Antibody side chains against the Veg protein

The surface this antibody Fv covers on the Veg protein of Bacillota combines β-strands, a short helix and the adjoining loops. It offers hydrophobic side chains for packing, set among arginines, acidic residues and hydroxyl groups that call for polar partners.

Target sequence: MAAKGILSAIKEDLDAYVGKKIRLKANRGRKKVIERVGILEKTYPNIFVVKLDEKKNSVRRVSFSYTDILTEAVELTVCREDGEVKICGNKS

Starting Fv: VH: QITLKESGPTLVKPTQTLTLTCTFSGFSVALKNFAASWIRQPPGKALEWLASILSYKYTAYNPSLKSRLTVTKDTSKNQVVLTMTNMDPVDTATYYCARNSFSTFAYWGQGTLVTVSS VL: DIQMTQSPSSLSTSVGDRVTITCRASQDIVDKLAWYQQKPGKAPKLLIYDADSLESGVASRFSGSGSGTDFTFTISSLQPEDVATYFCQQAFNYPYTFGQGTKLEIK

The predicted pose of the binder on its target:
Amino acid sequence: MAAKGILSAIKEDLDAYVGKKIRLKANRGRKKVIERVGILEKTYPNIFVVKLDEKKNSVRRVSFSYTDILTEAVELTVCREDGEVKICGNKS
Amino acid sequence: QITLKESGPTLVKPTQTLTLTCTFSGFSVALKNFAASWIRQPPGKALEWLASILSYKYTAYNPSLKSRLTVTKDTSKNQVVLTMTNMDPVDTATYYCARNSFSTFAYWGQGTLVTVSS
Amino acid sequence: DIQMTQSPSSLSTSVGDRVTITCRASQDIVDKLAWYQQKPGKAPKLLIYDADSLESGVASRFSGSGSGTDFTFTISSLQPEDVATYFCQQAFNYPYTFGQGTKLEIK
């Protein structure tokens, strides 16, 4: 009934990693699996923004909803100095 | 492959409660990647997002209508149900169900026109 | 709520012409802008998501561009079957909101 806390938990997990390098894997459909590395730039109440390094020194900002993590359309891994931490939508 | 179909009354009277059902075929509402939304379109006007329901019973509602809306799912019937209370003639619209992917709507039902009139 | 303002509200042009429709968001929505086509009596059909990504199965004459607040939808060479109303949608934040639409006709 009250799954509202699950998205807030995802946001809270991400809040701690603003400014850190992250790896994302997005699966829009069977033909569109994208893996990218970037910096977690900012978290908003419903979405987060990643700054990606494009080829040729260009920078692109992309954004995703926390529901995209919940539905596993996006997998996000935080790259820390002591290892990698996967951000999961479902905490058992 | 994946299809959605809205069903429910096409005529309701002012103050009545509308209940619409969206039946999924080719996709289970019980899956972890499930996401569905209700969107309406008054004749000749812009689309208006009403509500979404995702896995883990996560729900979100348009704040302007939140007190009047309830969205639920019934996994045994593979359905999503919208309830909208206190209908008014301004609520006359075509009501669509849709499946969300990345907060956009790639799969839509055919829509059902609901007229609110005495 | 994020307001989406489309321009023009209607457009009449010839087969083979390039068509451009714009959409402006009332705040920065980064790349979370989608474009839909809707024909009379039918549900919308998703054409473009994330500002510039073409949905699977959609003809390559359709394209999108922009980021932030200003977005453009383009049909490179208008075909007779493209007569429809086109809508933008922001997917940045609840409530998701749509532009009022642009009705496209052929002269």
């Amino acid at each position: 009934m009250a799954a509202k806390g699950i998205l807030s938990a995802i946001k809270e997990d991400l809040d701690a990693y603003v400014g850190k390098k992250i790896r994302l894997k997005a699966n829009r459909g069977r033909k569109k699996v994208i893996e990218r590395v970037g910096i977690l730039e900012k978290t908003y109440p419903n979405i987060f923004v990643v700054k990606l390094d494009e080829k040729k020194n260009s920078v692109r900002r992309v954004s995703f909803s926390y529901t995209d993590i919940l539905t596993e359309a996006v997998e996000l891994t935080v790259c820390r100095e002591d290892g990698e931490v996967k951000i999961c939508g479902n905490k058992s | 492959q994946i299809t959605l179909k809205e069903s429910g009354p096409t005529l309701v009277k002012p103050t009545q409660t509308l209940t619409l059902t969206c039946t999924f075929s080719g996709f289970s509402v019980a899956l972890k990647n499930f996401a569905a939304s209700w969107i309406r379109q008054p004749p000749g006007k812009a689309l208006e997002w009403l509500a979404s329901i995702l896995s883990y019973k996560y729900t979100a509602y348009n704040p302007s209508l939140k007190s009047r809306l309830t969205v639920t799912k019934d996994t045994s019937k593979n359905q999503v149900v919208l309830t909208m209370t206190n209908m008014d003639p301004v609520d006359t619209a075509t009501y669509y169900c849709a499946r969300n992917s990345f907060s956009t709507f790639a799969y839509w039902g055919q829509g059902t026109l609901v007229t609110v009139s005495s | 709520d994020i307001q989406m303002t489309q321009s023009p509200s209607s457009l009449s042009t010839s087969v083979g012409d390039r068509v451009t429709i714009t959409c402006r968001a009332s705040q920065d929505i980064v790349d979370k802008l989608a474009w839909y086509q809707q024909k009379p009596g039918k549900a919308p059909k998703l054409l473009i998501y994330d500002a510039d990504s073409l949905e699977s199965g959609v003809a390559s004459r359709f394209s999108g561009s922009g980021s932030g607040t200003d977005f453009t939808f383009t049909i490179s060479s208008l075909q007779p079957e493209d007569v429809a109303t086109y809508f933008c949608q922001q997917a940045f934040n609840y409530p998701y909101t749509f532009g009022q639409g642009t009705k496209l006709e052929i002269k």

All structures and binding effects here are computed predictions, and none is measured in a laboratory. Binder residues carry HC (heavy chain) or LC (light chain), and residues without a prefix belong to the target. Numbering is sequential along each chain. Each candidate is compared with the parent, the best design so far.

The first candidate has arginine in place of HC Tyr58 and asparagine in place of LC Asp50. Predicted binding stays about level. The tyrosine lies against target Leu7 and Thr67, whereas arginine keeps only Leu7, and the LC swap gives up a faint contact with Arg60. The binder shifts, losing the salt bridge from HC Lys32 to Glu72 but gaining a hydrogen bond from LC Ser53 to Arg28. Losses and gains may cancel, and neither swap is kept.

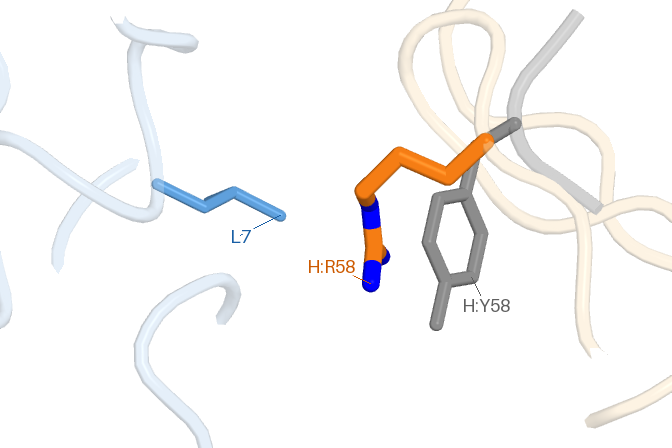
Arginine in place of HC Tyr58 near target Leu7, with the old binder laid onto the new pose, the old side chain gray, the new one orange and the target blue. Each close-up shows one of several predicted models, with close polar atoms joined by dashes; the description keeps to bonds found in a majority of the models.

Once isoleucine replaces HC Tyr56 and tryptophan replaces LC Val30, the modelled interaction weakens sharply. In the parent, the tyrosine rests on Leu70 and Asn90, and the valine on Arg61 and Ser63. The candidate cannot be placed reliably, so crowding by the large indole is only one possible cause.

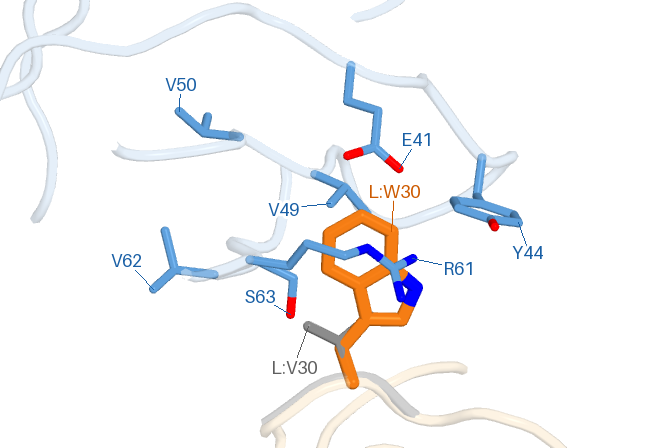
Tryptophan in place of LC Val30, laid onto the parent's pose near target Tyr44, Val49, Arg61 and Ser63.

Histidine in place of LC Lys32 is predicted to make a far worse binder. The lysine lies along target Ser63 and hydrogen-bonds to its backbone. No dependable pose emerges with histidine, which is shorter and mostly neutral, suggesting that this site needs lysine's reach or charge.

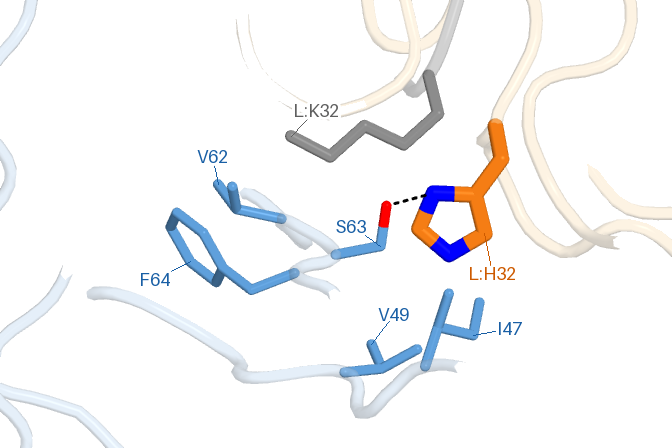
Histidine in place of LC Lys32, with target Ile47, Val49 and Val62 to Phe64.

With phenylalanine in place of HC Tyr56 and glutamine in place of LC Val30, the Fv is expected to bind less avidly than the parent. One swap removes a hydroxyl from the ring beside Leu70 and Asn90, and the other puts a flexible amide where valine meets Arg61 and Ser63. The new pose is uncertain, and neither swap can be singled out.

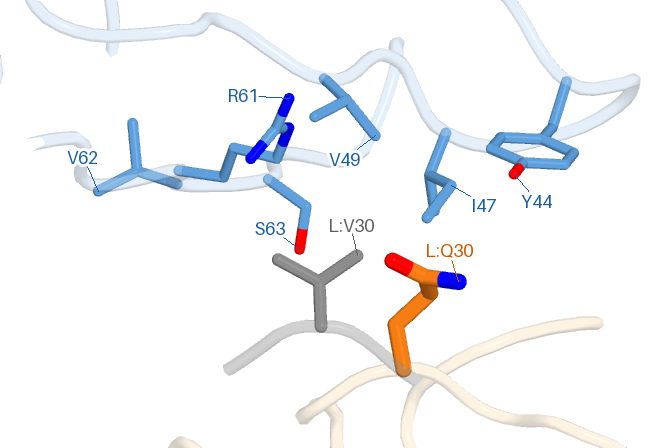
Glutamine in place of LC Val30, with target Tyr44, Ile47, Val49 and Arg61 to Ser63.

For asparagine in place of HC Phe102 and tryptophan in place of LC Asp52, the computed consequence is a loss in complex formation. The phenylalanine, in the third HC loop, nestles among Ala26, Asn27, Arg28, Phe64, Asp68, Ala73 and Val74. A small amide probably fills this partly hydrophobic site poorly, and tryptophan cannot reproduce the aspartate's salt bridge to Arg60. With no trustworthy structure for the candidate, either explanation remains open.

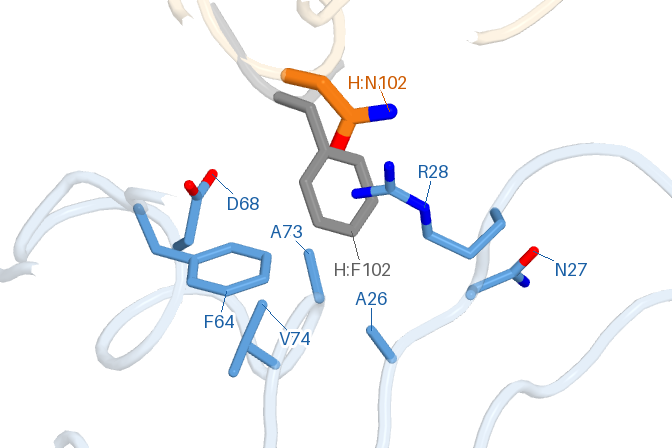
Asparagine in place of HC Phe102, with target Ala26 to Arg28, Phe64, Asp68, Ala73 and Val74.

Given leucine in place of HC Phe102, tyrosine in place of HC Ser103, glycine in place of LC Asp28 and aspartate in place of LC Glu55, predicted binding drops steeply. The pose is unresolved, leaving only the parent's contacts as a guide. The phenyl ring is lost, and a bulky tyrosine enters where serine grazes Ser65, Thr67 and Asp68. Glycine removes the salt bridge to Arg61, while the shorter acid may fail to reach Arg28. The starting design remains the parent.

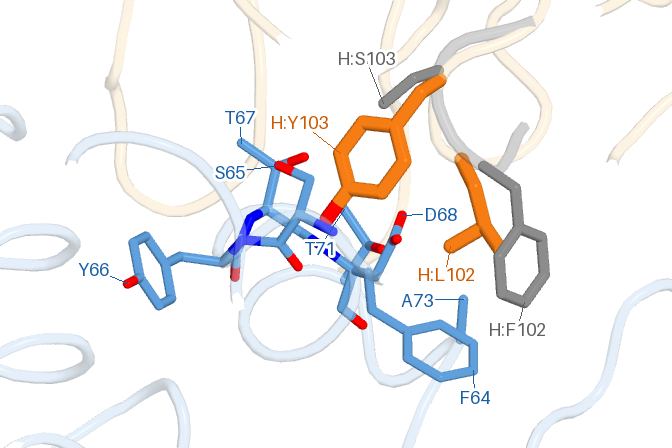
Leucine in place of HC Phe102 and tyrosine in place of HC Ser103, laid onto the parent's pose near target Phe64 to Asp68.

Once histidine replaces LC Asp31 and serine replaces LC Ala91, the modelled interaction strengthens greatly. Like aspartate, histidine touches Val62 and hydrogen-bonds to Ser63, but it also lies against Arg61 and Ser63. The new serine only brushes Ile47. As the pose shifts, LC Val30 meets Tyr44 and LC Lys32 meets Ile47, while HC Tyr56 leaves Leu70 and Asn90. A ring that both packs and hydrogen-bonds plausibly suits this strand, although the swaps are not tested separately. Both pass into the new parent.

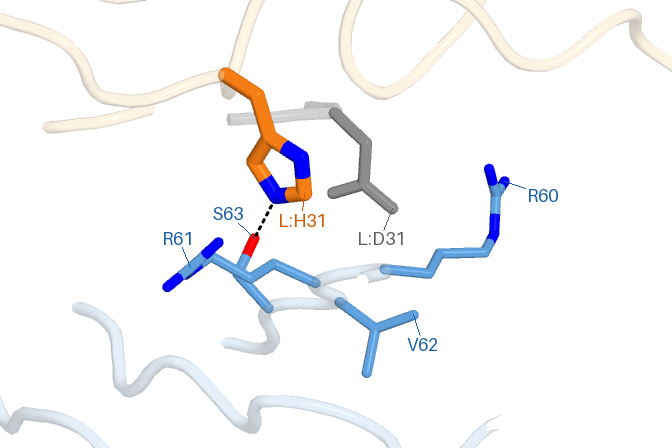
Histidine in place of LC Asp31, beside target Arg60 to Ser63.

Glycine in place of HC Ser55 is predicted to make a better binder. Serine skims Leu70 and Thr71, glycine skims only Thr71, and contacts elsewhere with Val74 and Arg60 lapse. These changes do not explain the gain, though glycine's backbone freedom may ease the shape of the second HC loop. The swap is carried forward.

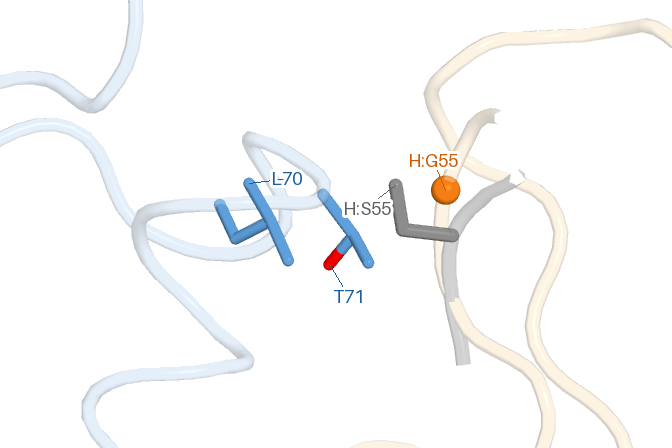
Glycine in place of HC Ser55, near target Leu70 and Thr71.

The next candidate has valine in place of HC Ala35, isoleucine in place of HC Leu54, and aspartate in place of both HC Ala106 and LC Asn93. It is expected to bind more avidly than the parent. Valine just reaches Thr67 and Thr71, isoleucine preserves the packing against Thr67, and HC Asp106 has no lasting target contact. LC Asp93 turns a light touch on Asn46 into a hydrogen bond. HC Lys57 and HC Tyr58 also engage target Met1, the lysine through backbone pairing, as the tyrosine leaves Leu7. The credit belongs to the four swaps together, and all enter the parent.

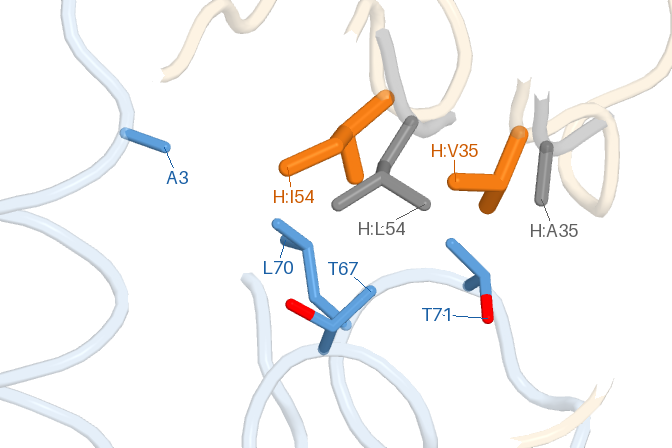
Isoleucine in place of HC Leu54 and valine in place of HC Ala35, with target Ala3, Thr67, Leu70 and Thr71.

Threonine in place of HC Asn33, methionine in place of HC Ile54, valine in place of HC Thr59 and glutamine in place of LC Asp93 make little computed difference to complex formation. Threonine grazes Thr71 as asparagine does, and methionine extends the packing from Thr67 to Ala3, Leu7 and Leu70. Valine keeps the backbone pairing with Met1 and Ala3 but has no hydroxyl to bond to Met1, and glutamine loses the hydrogen bond to Asn46. Added packing may offset these polar losses. The parent stands.

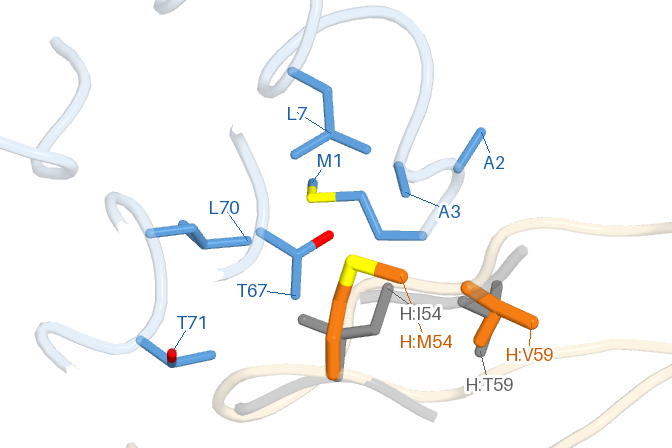
Methionine in place of HC Ile54 and valine in place of HC Thr59, with target Met1 to Ala3, Leu7, Thr67 and Leu70.

Given histidine in place of both HC Lys32 and LC Lys32, valine in place of LC Ser91 and phenylalanine in place of LC Asp93, predicted binding falls far below the parent's. No reliable complex is obtained. The swaps remove side chains that bond to Glu72, Ser63 and Asn46, and add bulk near Ile47. Histidine at LC position 32 is damaging by itself in the starting design, so it probably contributes here.

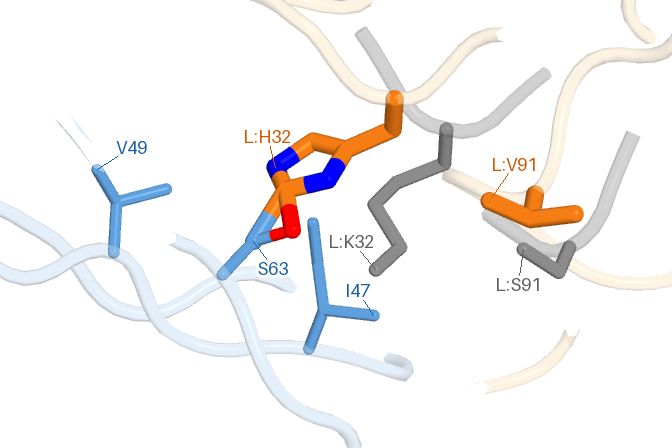
Histidine in place of LC Lys32 and valine in place of LC Ser91, with target Ile47, Val49 and Ser63.

Once serine replaces LC Asp50, the modelled interaction persists essentially unaltered. In the present parent the aspartate forms a salt bridge with Arg28, whereas serine makes no stable contact, and LC His31 gains packing against Ser63. The bridge seems dispensable, perhaps because pairing the charges scarcely repays the cost of stripping their water. The parent keeps its aspartate.

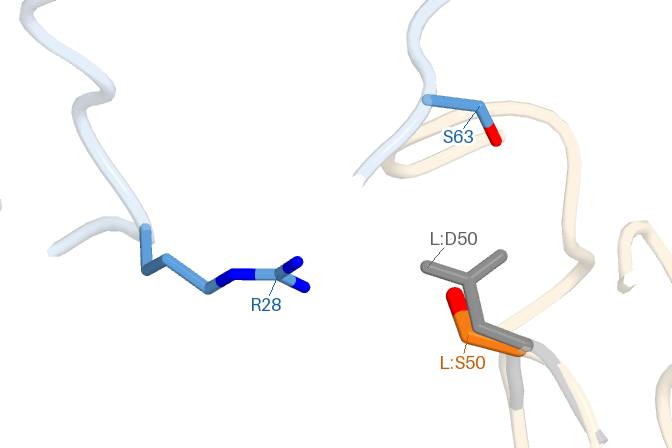
Serine in place of LC Asp50, with target Arg28 and Ser63.

Tryptophan in place of HC Tyr58 is predicted to be a roughly neutral change. Tyrosine now lies against Met1, Ala3, Ile6 and Leu70, and tryptophan retains these while adding Ala2. The smaller ring apparently covers this hydrophobic patch well enough, and the swap is not kept.

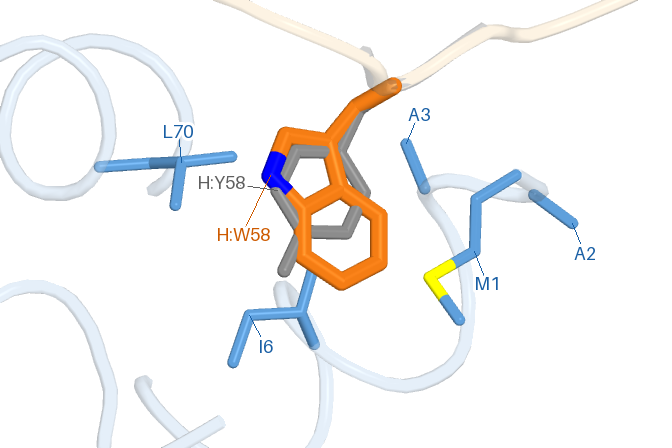
Tryptophan in place of HC Tyr58, with target Met1 to Ala3, Ile6 and Leu70.

With tryptophan in place of HC Lys57, valine in place of LC His31, glutamate in place of LC Tyr49 and isoleucine in place of LC Ser91, the Fv is expected to bind far less avidly than the parent. Tryptophan settles on Leu70 and Thr71, the pose shifts, and HC positions 57 to 59 lose packing and backbone bonds with Met1. Valine forfeits histidine's contact with Val62 and its bond to Ser63. Glutamate scarcely reaches Arg28, against which the tyrosine rests, and isoleucine still only brushes Ile47. Losses on both chains probably add up.

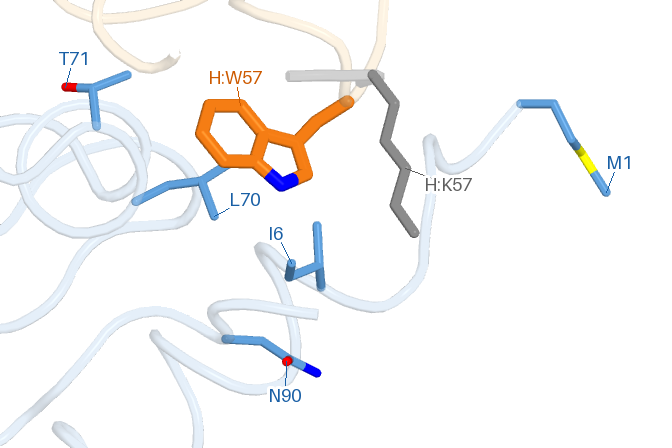
Tryptophan in place of HC Lys57, with target Met1, Ile6, Leu70, Thr71 and Asn90.

For tryptophan in place of LC Val30 and tyrosine in place of LC Phe92, the computed consequence is a loss in complex formation. Both parent residues touch Tyr44, but neither replacement packs there. Tryptophan meets Ile47 and Val49, and tyrosine meets Asn46 and Ile47. New hydrogen bonds appear, while packing against Thr67, Ala26 and Val62 is lost elsewhere, suggesting that the extra bulk disturbs the wider fit.

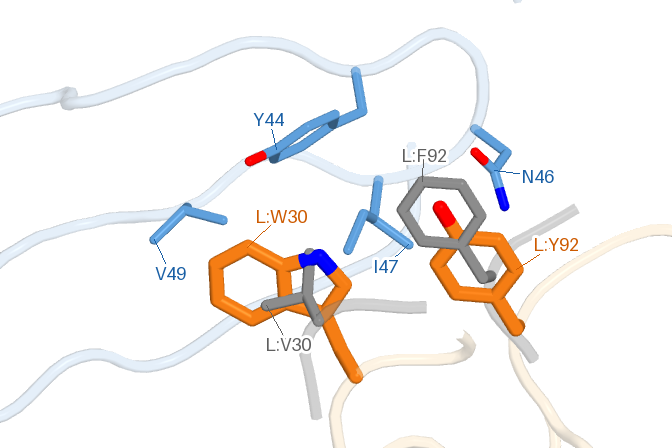
Tryptophan in place of LC Val30 and tyrosine in place of LC Phe92, with target Tyr44, Asn46, Ile47 and Val49.

Given serine in place of HC Tyr58, isoleucine in place of both HC Thr59 and LC Asp50, and aspartate in place of LC Ser91, predicted binding drops. Serine only skims the patch that tyrosine covers, and backbone pairing survives with Ala3 but not Met1. On the LC, the salt bridge to Arg28 disappears and a charge arrives beside hydrophobic Ile47. Since losing that bridge is tolerated with serine, the loosened hold on the target's N-terminus is a likelier cause, though no swap is isolated.

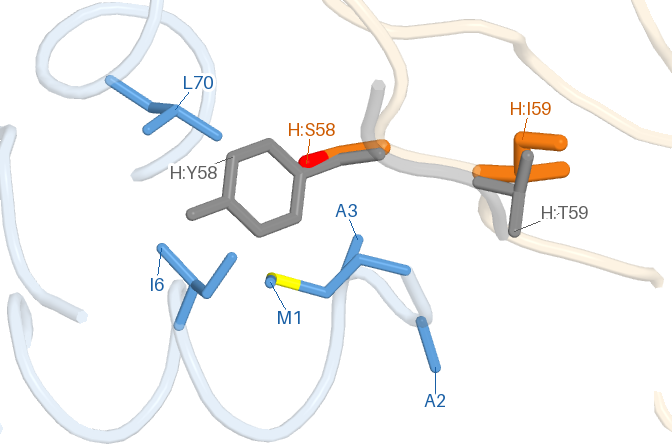
Serine in place of HC Tyr58 and isoleucine in place of HC Thr59, with target Met1 to Ala3, Ile6 and Leu70.

The best design overall is the ninth candidate, which has a confidently modelled interface and is predicted to bind far better than the start. It carries HC Val35, HC Ile54, HC Gly55, HC Asp106, LC His31, LC Ser91 and LC Asp93.

Final Fv: VH: QITLKESGPTLVKPTQTLTLTCTFSGFSVALKNFVASWIRQPPGKALEWLASIIGYKYTAYNPSLKSRLTVTKDTSKNQVVLTMTNMDPVDTATYYCARNSFSTFDYWGQGTLVTVSS VL: DIQMTQSPSSLSTSVGDRVTITCRASQDIVHKLAWYQQKPGKAPKLLIYDADSLESGVASRFSGSGSGTDFTFTISSLQPEDVATYFCQQSFDYPYTFGQGTKLEIK

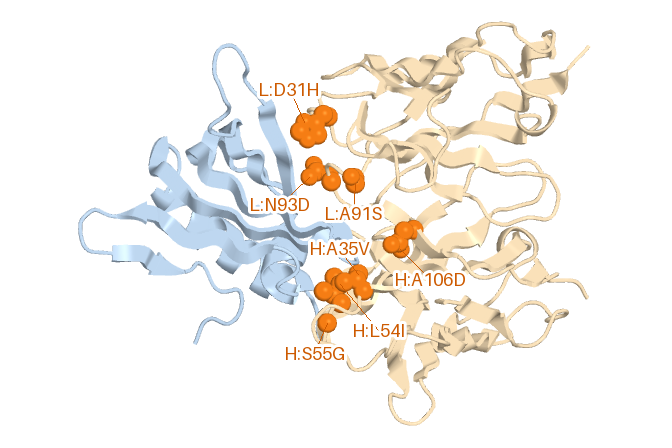
The whole final complex, with the target pale blue, the binder pale orange and side chains that differ from the start as orange spheres.

On the LC, the predictions favor lysine at position 32 and histidine at 31, both bonding to target Ser63, with serine at 91 accompanying the histidine. Compact LC Val30 and aromatic LC Phe92 cover Tyr44, LC Asp93 bonds to Asn46, and LC Tyr49 rests on Arg28. On the HC, they favor phenylalanine at 102 in the site around target Phe64, lysine at 32 opposite Glu72, an aliphatic residue at 54 and glycine at 55. Tyrosine or tryptophan serves at HC position 58, flanked by residues that pair their backbones with the target's N-terminus.

The predictions argue most directly against histidine at LC position 32. Evidence from combined swaps also discourages larger residues at LC position 30, removal of the rings at HC positions 58 and 102, and changes that draw the second HC loop away from target Met1.